# A nanobody against a Vibrionaceae ADP-ribosyltransferase

The target, an NAD(+)–protein-arginine ADP-ribosyltransferase from Vibrionaceae, or possibly one domain of it: MISVLGRFEFEKCAEFLNLDIYNTNDQIQNYKIAIMNYTSRRYRDVNAGIRFGETHEKHIRAATLLTEALLWLPIYNNDYVVRYSDLNPEYEEKIRIPGEEITEPGFTSTSADPNFELDVPRNYKLIIKHCSGRYIADYSEHPHEQEVLIRAGATFIVESFDEETQTAYLTEKEKDSPDSENSHVDINNLTQENIIADNAEALIGGEV

The starting binder, a nanobody: EVQLVESGGGLVQAGGSLRLSCVASGIIFDNKMYAWYRQPPGNERDWVATILDSGSSYADSVKGRFTVSRDNAKNTLYLQMNSLEPEDTATYYCWDINNLLWGQGTLVTVSS

Predicted structure:
């Protein structure tokens, strides 16, 4: 775990979560720390590592572990989540055009609370019908945000835009393979048989 | 049909080298996260390396000995393994993290 985050980040997250800083071999504990690290204002560094690859190998390590941690959690069971964002100019144009696609290389932070408001206003409200979001508030530095974290590399399809409320309605595009089922996915429980069965069902008799 | 197929495993003596390949079909490699994992006999899967367009990262146990790379034109992920040690003995899996797609694995055995 220290090799993934570095000693300072590991100890900070473990102390916040009231975890034993000398227990580095508990994989569930490592997942909790990965989530805490992301929520602790380090999310910009993790997402920058995915988008730009600049300089910080530890952020790629953290992103890998965070993806494992999300797969350990169940998919959030309500369809809709909310995000407030200022969006860059390219995305501002796209969110007004039904059928446009927006791909986010990093993780997308949202809230399960439809009434959640940021302390600092944002220009746009995004209502997202997700398929990969996981509820992470139990391991977050900011549990009141009721955060639902959408996987890295998600693509969003624009359904509509409301100019009066500055609200975009988006749908997360499903992956090329099925993982939208409500189940815990553990890296150590992903056997060849489980992967083959899922692929075969989705592909209708394909070789695996 | 969507699948990943690993190859290049086998028996090698300690200090030797192998190159593993993972060929994707039914999907195209792009800006997504891809990884190598390994499962030592009787143990859980361990992370080996992750690659993005923007860079790569390695587990400490393999850093400096292993190199992950990809060739998007060939839809192929590679793992170059040098200075192999008996503890590198495992089944090696490639992973398309964003699509939850594992390969079937390729066995690497490093003899002392």
């Amino acid at each position: 775990m220290i090799s993934v985050l570095g000693r300072f980040e590991f100890e900070k997250c473990a102390e916040f979560l009231n975890l034993d800083i000398y227990n580095t071999n508990d994989q569930i504990q490592n997942y909790k720390i990965a989530i805490m690290n992301y929520t602790s204002r380090r999310y910009r560094d993790v997402n920058a590592g995915i988008r730009f690859g600049e300089t910080h190998e530890k952020h790629i390590r953290a992103a890998t572990l965070l993806t494992e941690a999300l797969l350990w959690l169940p998919i959030y069971n309500n369809d809709y989540v909310v995000r407030y964002s200022d969006l860059n100019p390219e995305y501002e144009e796209k969110i007004r055009i039904p059928g446009e696609e927006i791909t986010e290389p990093g993780f997308t932070s949202t809230s399960a609370d439809p009434n959640f408001e940021l302390d600092v206003p944002r220009n746009y409200k995004l209502i997202i019908k997700h398929c990969s979001g996981r509820y992470i508030a139990d391991y977050s530095e900011h549990p009141h945000e009721q955060e639902v974290l959408i996987r890295a590399g998600a693509t969003f399809i624009v359904e509509s835009f409301d100019e009066e409320t500055q609200t975009a309605y988006l749908t997360e595009k499903e992956k090329d393979s099925p993982d939208s089922e409500n189940s815990h996915v553990d890296i150590n429980n992903l056997t060849q048989e489980n992967i083959i069965a899922d692929n075969a069902e989705a592909l209708i008799g394909g070789e695996v | 049909e969507v699948q990943l197929v690993e190859s290049g495993g086998g028996l090698v003596q300690a200090g030797g080298s192998l190159r593993l390949s993972c060929v994707a079909s039914g999907i195209i490699f792009d800006n997504k996260m891809y990884a190598w994992y390994r499962q030592p006999p009787g143990n859980e899967r361990d992370w080996v390396a992750t690659i993005l367009d923007s860079g790569s990262s390695y587990a400490d146990s393999v850093k400096g000995r292993f190199t992950v790379s990809r060739d998007n034109a060939k839809n192929t992920l590679y793992l170059q393994m040098n200075s192999l040690e008996p503890e590198d003995t495992a089944t090696y899996y490639c992973w398309d993290i964003n699509n939850l797609l594992w390969g079937q694995g390729t066995l690497v055995t490093v003899s002392s």

The site centres on a helical stretch of the target from Glu57 to Leu71. The binder's CDR2 loop lies at one end, CDR3 at the other, and CDR1 and framework residues cover the middle. Numbering is sequential along each chain, not by antibody convention.

All structures here are predicted, and every binding outcome is computed from them rather than measured. Each trial edits the best binder so far, called the parent sequence.

## CDR3 beside the target's Leu71

The first trial, Leu100→Asn, replaces a side chain resting on the target's Leu71. In the modelled complex, this is an affinity-enhancing change, and the variant becomes the parent sequence. Asn100 still meets Leu71, while the binder shifts and its Tyr58 backbone loses a hydrogen bond to the target's Glu57. These contacts do not explain the gain.

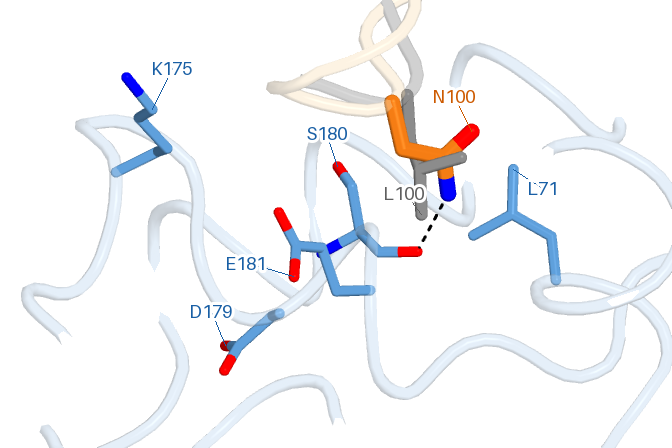
Leu100→Asn, with the old side chain gray, the new one orange, and target residues including Leu71 and Asp179 blue. In every panel, a dashed line is a polar contact in that particular model; the text follows the consensus of the predictions, so the two can differ.

Asn99→Ser and Asn100→Met together change residues lying against the target's Lys175 and Leu71, respectively. The pair is a predicted loser for binding and is dropped. Both contacts persist, but the binder moves, lifting its Trp95 off the target's Thr67 and bringing its Lys32 near the like-charged Lys175. Either effect could contribute, and neither edit can be blamed alone.

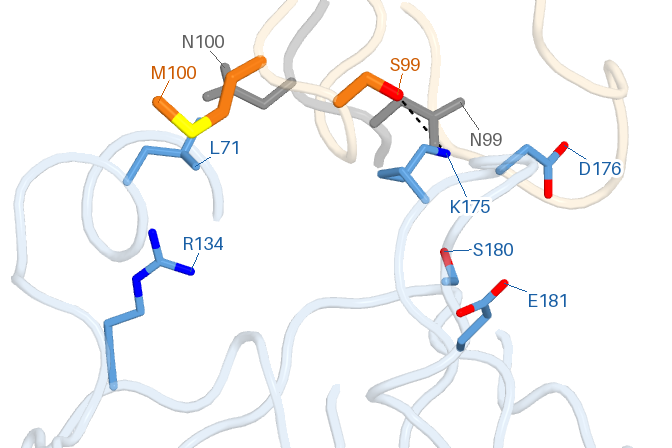
Asn99→Ser and Asn100→Met beside the target's Leu71, Lys175 and Asp176.

## CDR2 and CDR1 along the helix

Ser57→Val comes with Asn100→Asp. The binder's Ser57 hydrogen-bonds to the backbone of the target's Glu57 and nestles against that residue and Ile60, while Asn100 touches the target's Leu71. The prediction flags a possible large loss of affinity. No reliable binding arrangement emerges. Valine lacks serine's hydroxyl, which may matter, but this trial cannot separate the edits.

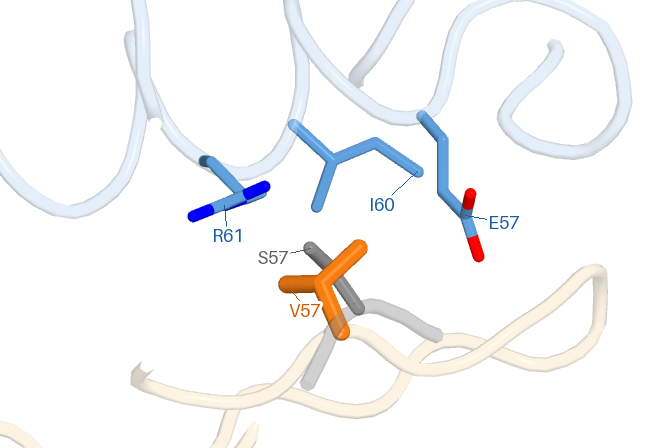
Ser57→Val beside the target's Glu57, Ile60 and Arg61.

Ser54→Phe enlarges a residue that sits against Gly53 in a target loop. This variant is predicted to be a far weaker binder than the parent sequence. It cannot be placed with confidence, plausibly because an aromatic ring does not fit so close to the target's backbone.

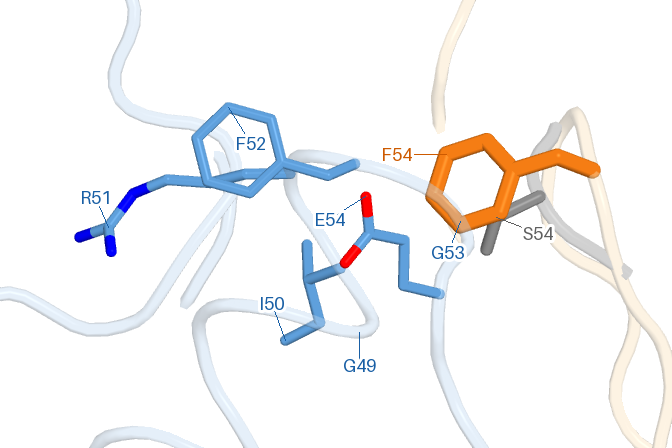
Ser54→Phe beside target residues Gly49 through Glu54.

Gly55→Leu adds a side chain where the binder only grazes the target's Ile60. The mutant is expected to bind less avidly than the parent sequence. Its position on the target is uncertain; the CDR2 turn may need glycine's small size or backbone freedom.

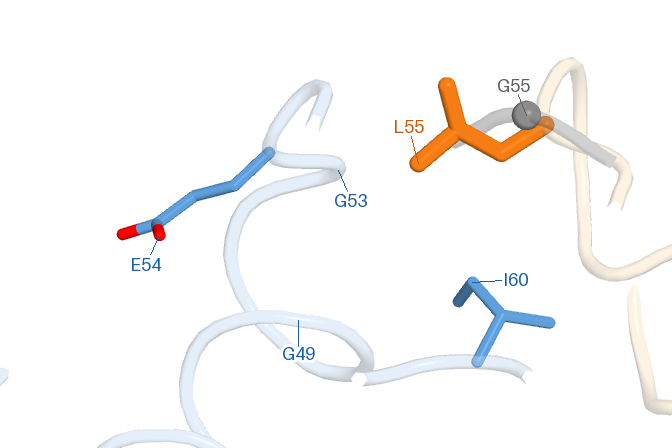
Gly55→Leu near the target's Gly53, Glu54 and Ile60.

Asn31→Met alters a CDR1 residue with no consistent partner on the target. Following this edit, predicted binding is reduced. Methionine finds no lasting partner either, and although the binder shifts, direct contacts offer no explanation.

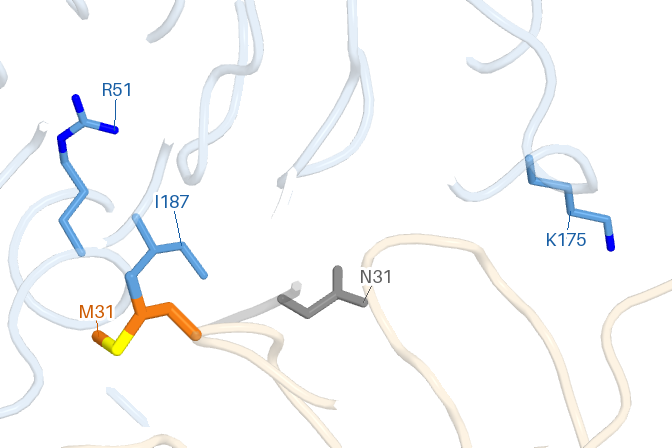
Asn31→Met with the target's Arg51, Lys175 and Ile187.

Met33→Thr shortens a side chain that leans on the target's Ala63. For the modelled complex, this is a strongly affinity-reducing change, leaving no well-defined binding mode. Short, branched threonine probably cannot fill the space that methionine reaches. The parent sequence still carries only Leu100→Asn.

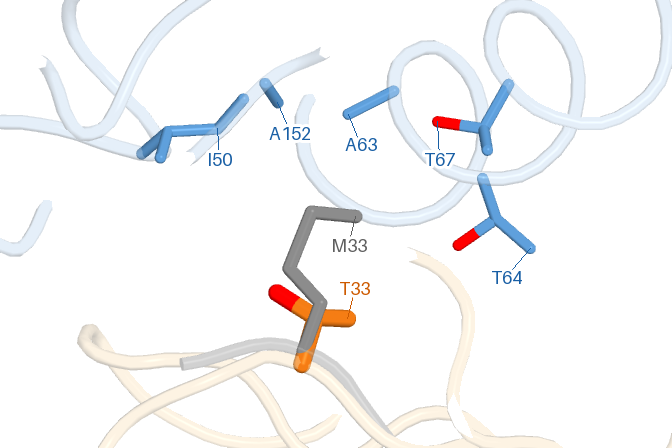
Met33→Thr, laid onto the parent's pose, near the target's Ile50, Ala63 and Thr64.

## Around the target's Arg151 loop

Ile27→Val is paired with Asn98→Ala. Ile27 brushes the target's Asp176, while Asn98 hydrogen-bonds to the backbone of the target's Ala152 and, through its own backbone, to Arg151. The pair counts as a loser for predicted binding and is set aside. In a shifted pose, Val27 settles against Asp176, and the Ala98 backbone bonds to the target's Arg151 and Lys175. Losing the bond to Ala152 may outweigh these additions, though neither edit is tested alone.

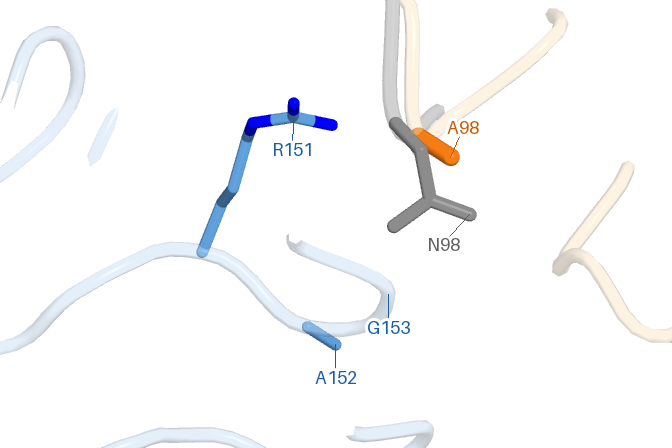
Asn98→Ala beside the target's Arg151, Ala152 and Gly153.

Asn98→Tyr exchanges the same amide, with its bond to the target's Ala152, for a phenolic ring. The prediction flags a possible affinity gain, and the edit joins the parent sequence. Tyr98 keeps the backbone bond to Arg151, lies across the target's Ala152 and Gly153, and hydrogen-bonds to the backbone of its Pro105. As the binder resettles, its Ser54 gains contacts with the target's Phe52 and Glu54, and its Asn100 bonds to the target's Asp179. Tyrosine probably suits this patch because small residues leave room for a flat ring, with an exposed backbone group within reach of the hydroxyl.

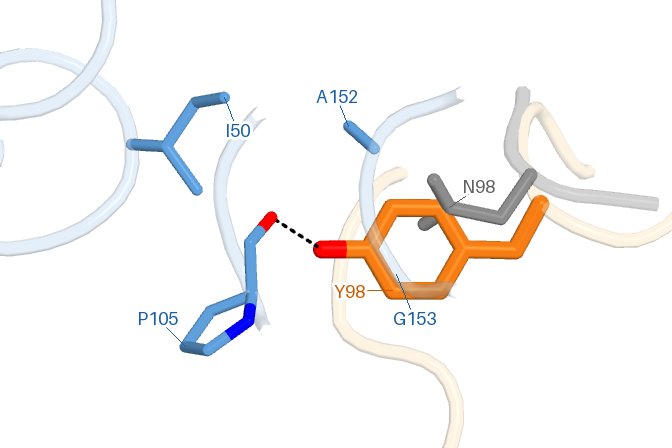
Asn98→Tyr among the target's Ile50, Pro105, Ala152 and Gly153.

## The helix face around the target's Ile60 and Ala63

Ser56→Thr adds a methyl group to a residue that skims the target's Glu57 and Ile60. In predicted binding, the variant is about the same as the parent sequence, which is retained. Thr56 touches the same residues just as lightly, suggesting a peripheral position. The bond from the binder's Asn100 to the target's Asp179 disappears without evident cost.

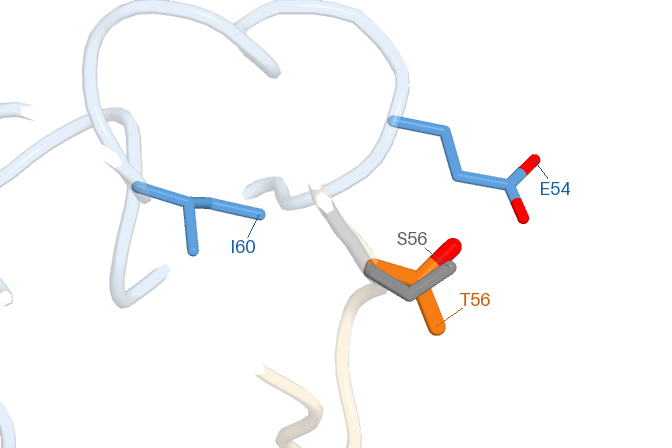
Ser56→Thr near the target's Glu54 and Ile60.

Met33→Tyr puts a ring where methionine now contacts the target's Ala63 and Thr64. The mutant is expected to bind far less avidly than the parent sequence, and it yields no dependable pose. Taken with the threonine variant, this suggests a space suited to a long, flexible, nonpolar side chain.

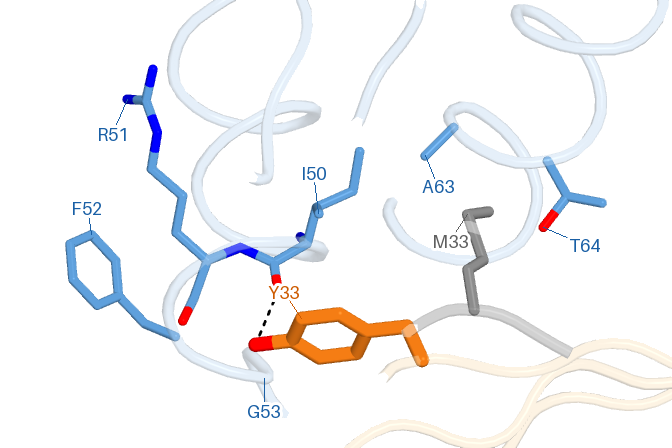
Met33→Tyr near the target's Ile50, Ala63 and Thr64.

## The two ends of the helix

Asn99→Asp and Asn100→Asp make CDR3 more acidic. Asn99 lightly touches the target's Lys175 and Ser177, while Asn100 meets the target's Leu71 and bonds to Asp179. Following these edits, computed binding is reduced. Asp99 grazes the target's Lys175 and Asp176, and Asp100 keeps Leu71 but loses Asp179. Repulsion from the target's aspartates is a plausible cause.

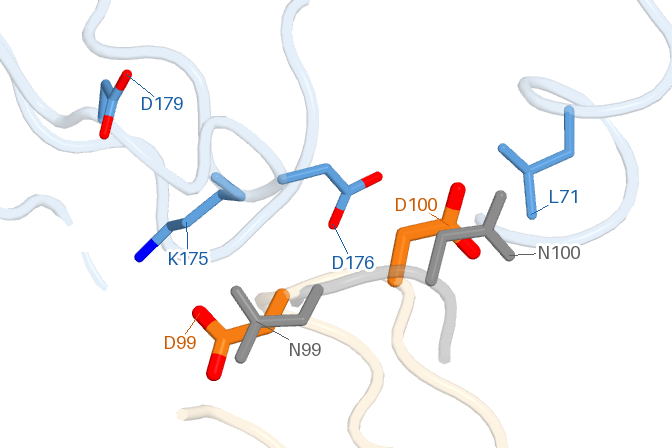
Asn99→Asp and Asn100→Asp near the target's Leu71, Lys175, Asp176 and Asp179.

Ser57→Val is combined with Tyr98→Asn, removing the hydroxyl bonded to the target's Glu57 backbone and the ring covering its Ala152 and Gly153. The change is modelled as strongly affinity-reducing, with no trustworthy placement. This variant differs only by Val57 from the earlier parent sequence, which does have a defined pose, so valine appears to do harm beyond the loss of tyrosine.

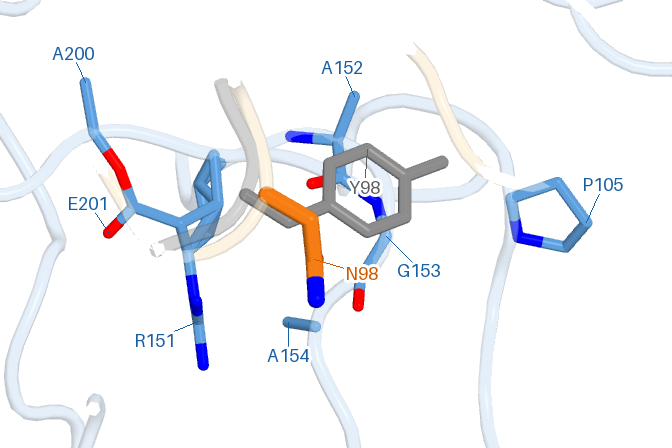
Tyr98→Asn beside the target's Pro105, Arg151, Ala152 and Gly153.

Asn100→Asp, on its own, charges the residue that contacts the target's Leu71 and Asp179. It is a predicted loser for binding. Asp100 stays on Leu71 and forms a salt bridge with the target's Lys175, but the Asp179 bond goes, as does packing between the binder's Leu52 and the target's Ile50. A salt bridge may not repay the cost of placing a carboxylate near both a leucine and another acid.

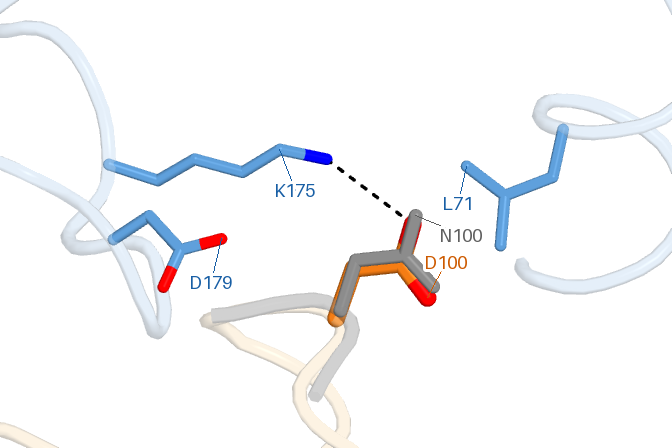
Asn100→Asp among the target's Leu71, Lys175 and Asp179.

Ser57→Leu brings a larger, nonpolar side chain to where serine meets the target's Glu57 and Ile60. The prediction flags a possible steep drop in affinity, and the binder has no assured position. Like valine, leucine adds bulk and cannot make serine's hydrogen bond; either could be responsible.

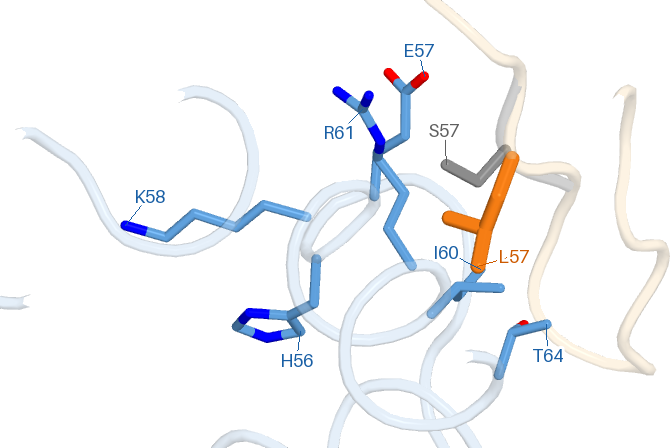
Ser57→Leu, laid onto the parent's pose, beside the target's Glu57, Ile60 and Arg61.

Ser57→Val and Asn100→Asp recur, now with Tyr98 present, replacing the residues bonded to the target's Glu57 backbone and Asp179. The variant is predicted to be a much weaker binder than the parent sequence, with an unresolved pose. Since Asp100 alone costs less and preserves a defined complex, the additional damage points to Val57.

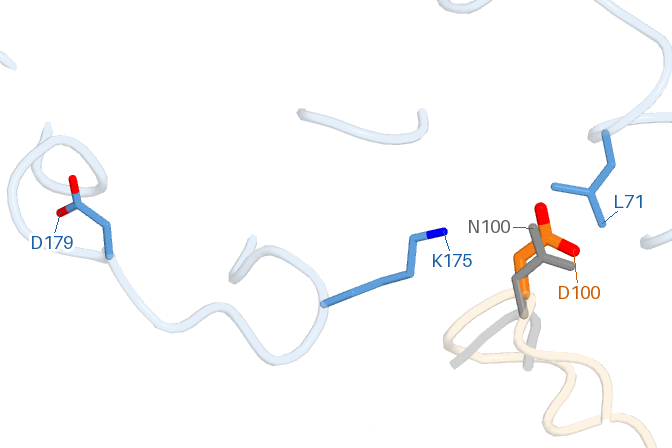
Asn100→Asp with the target's Leu71, Lys175 and Asp179.

Asn99→Ser and Asn100→Leu replace one amide skirting the target's Lys175 and Ser177 and another contacting its Leu71 and Asp179. The mutant is expected to bind more avidly than the parent sequence, and both edits are carried forward. Ser99 remains marginal, while Leu100 rests against the target's Leu71 and Arg151. The binder shifts, bringing its Lys32 onto the target's Pro105 and its Trp47 onto the target's Thr64. Broader packing may explain the gain, but neither edit is isolated. Because the first trial favors asparagine over leucine, the preference at position 100 may depend on its neighbours.

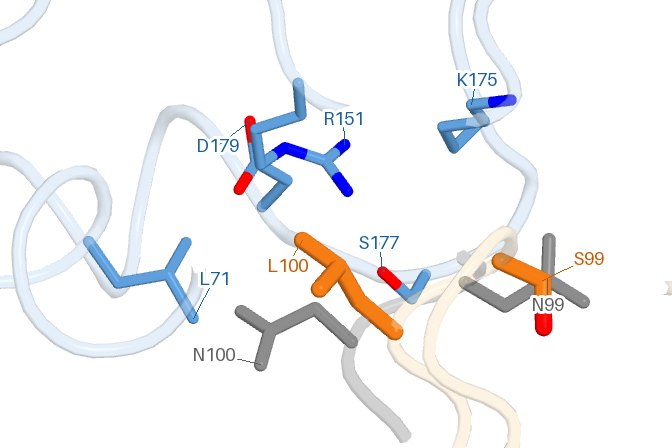
Asn99→Ser and Asn100→Leu near the target's Leu71, Arg151 and Lys175.

## CDR1 beside the target's Pro105

Lys32→Gln shortens and neutralizes the side chain lying against the target's Pro105. Following this edit, predicted binding is sharply reduced, and the parent sequence stands. No convincing complex emerges. Lysine's long hydrocarbon stem may suit the proline ring, though its charge or its influence on CDR1 shape could also matter.

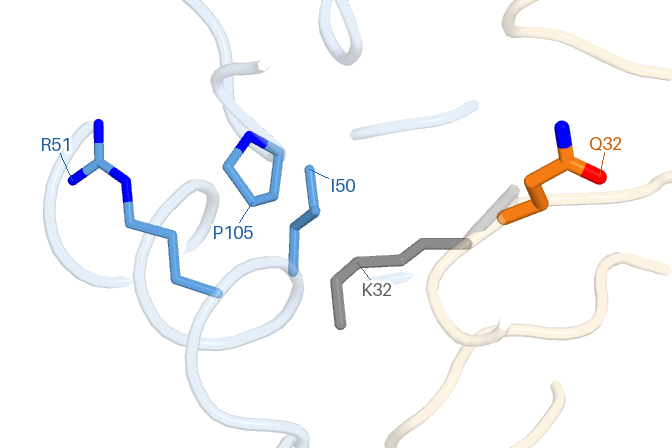
Lys32→Gln, laid onto the parent's pose, near the target's Ile50, Arg51 and Pro105.

## The whole interface

The best design overall: EVQLVESGGGLVQAGGSLRLSCVASGIIFDNKMYAWYRQPPGNERDWVATILDSGSSYADSVKGRFTVSRDNAKNTLYLQMNSLEPEDTATYYCWDIYSLLWGQGTLVTVSS

It differs from the start by Asn98→Tyr and Asn99→Ser, position 100 having returned to leucine. Its predicted binding is far better than the start's, and its interface is modelled with moderate confidence.

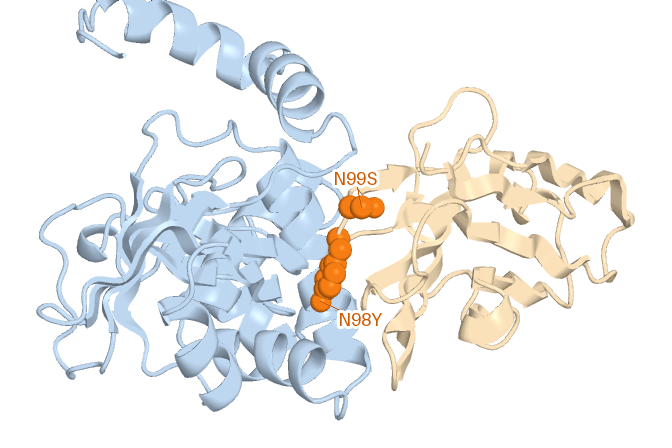
The final complex, with the target pale blue, the binder pale orange, and side chains that differ from the start as orange spheres.

The predictions favor a binder that covers the target's helix from Ile60 to Leu71, here with Met33, Trp47, Thr50, Leu52, Trp95, Ile97 and Leu100. Polar contacts flank this packing: the binder's Tyr37, Asp60 and Lys63 pair with the target's Glu68, Arg61 and Glu57, respectively, although no trial tests them.

In CDR3, the predictions favor tyrosine at 98, with its ring on the target's Ala152 and Gly153 and its hydroxyl toward Pro105. Alongside it, serine at 99 with leucine at 100 fares best. CDR1 does best with the long, flexible Lys32 and Met33, and CDR2 with small residues: Ser54, Gly55 and the hydrogen-bonding Ser57, while position 56 tolerates threonine. The predictions disfavor bulkier hydrophobic residues at 54, 55 and 57, threonine or tyrosine at 33, glutamine at 32, methionine at 31, and aspartate at 100, even where it can form a salt bridge.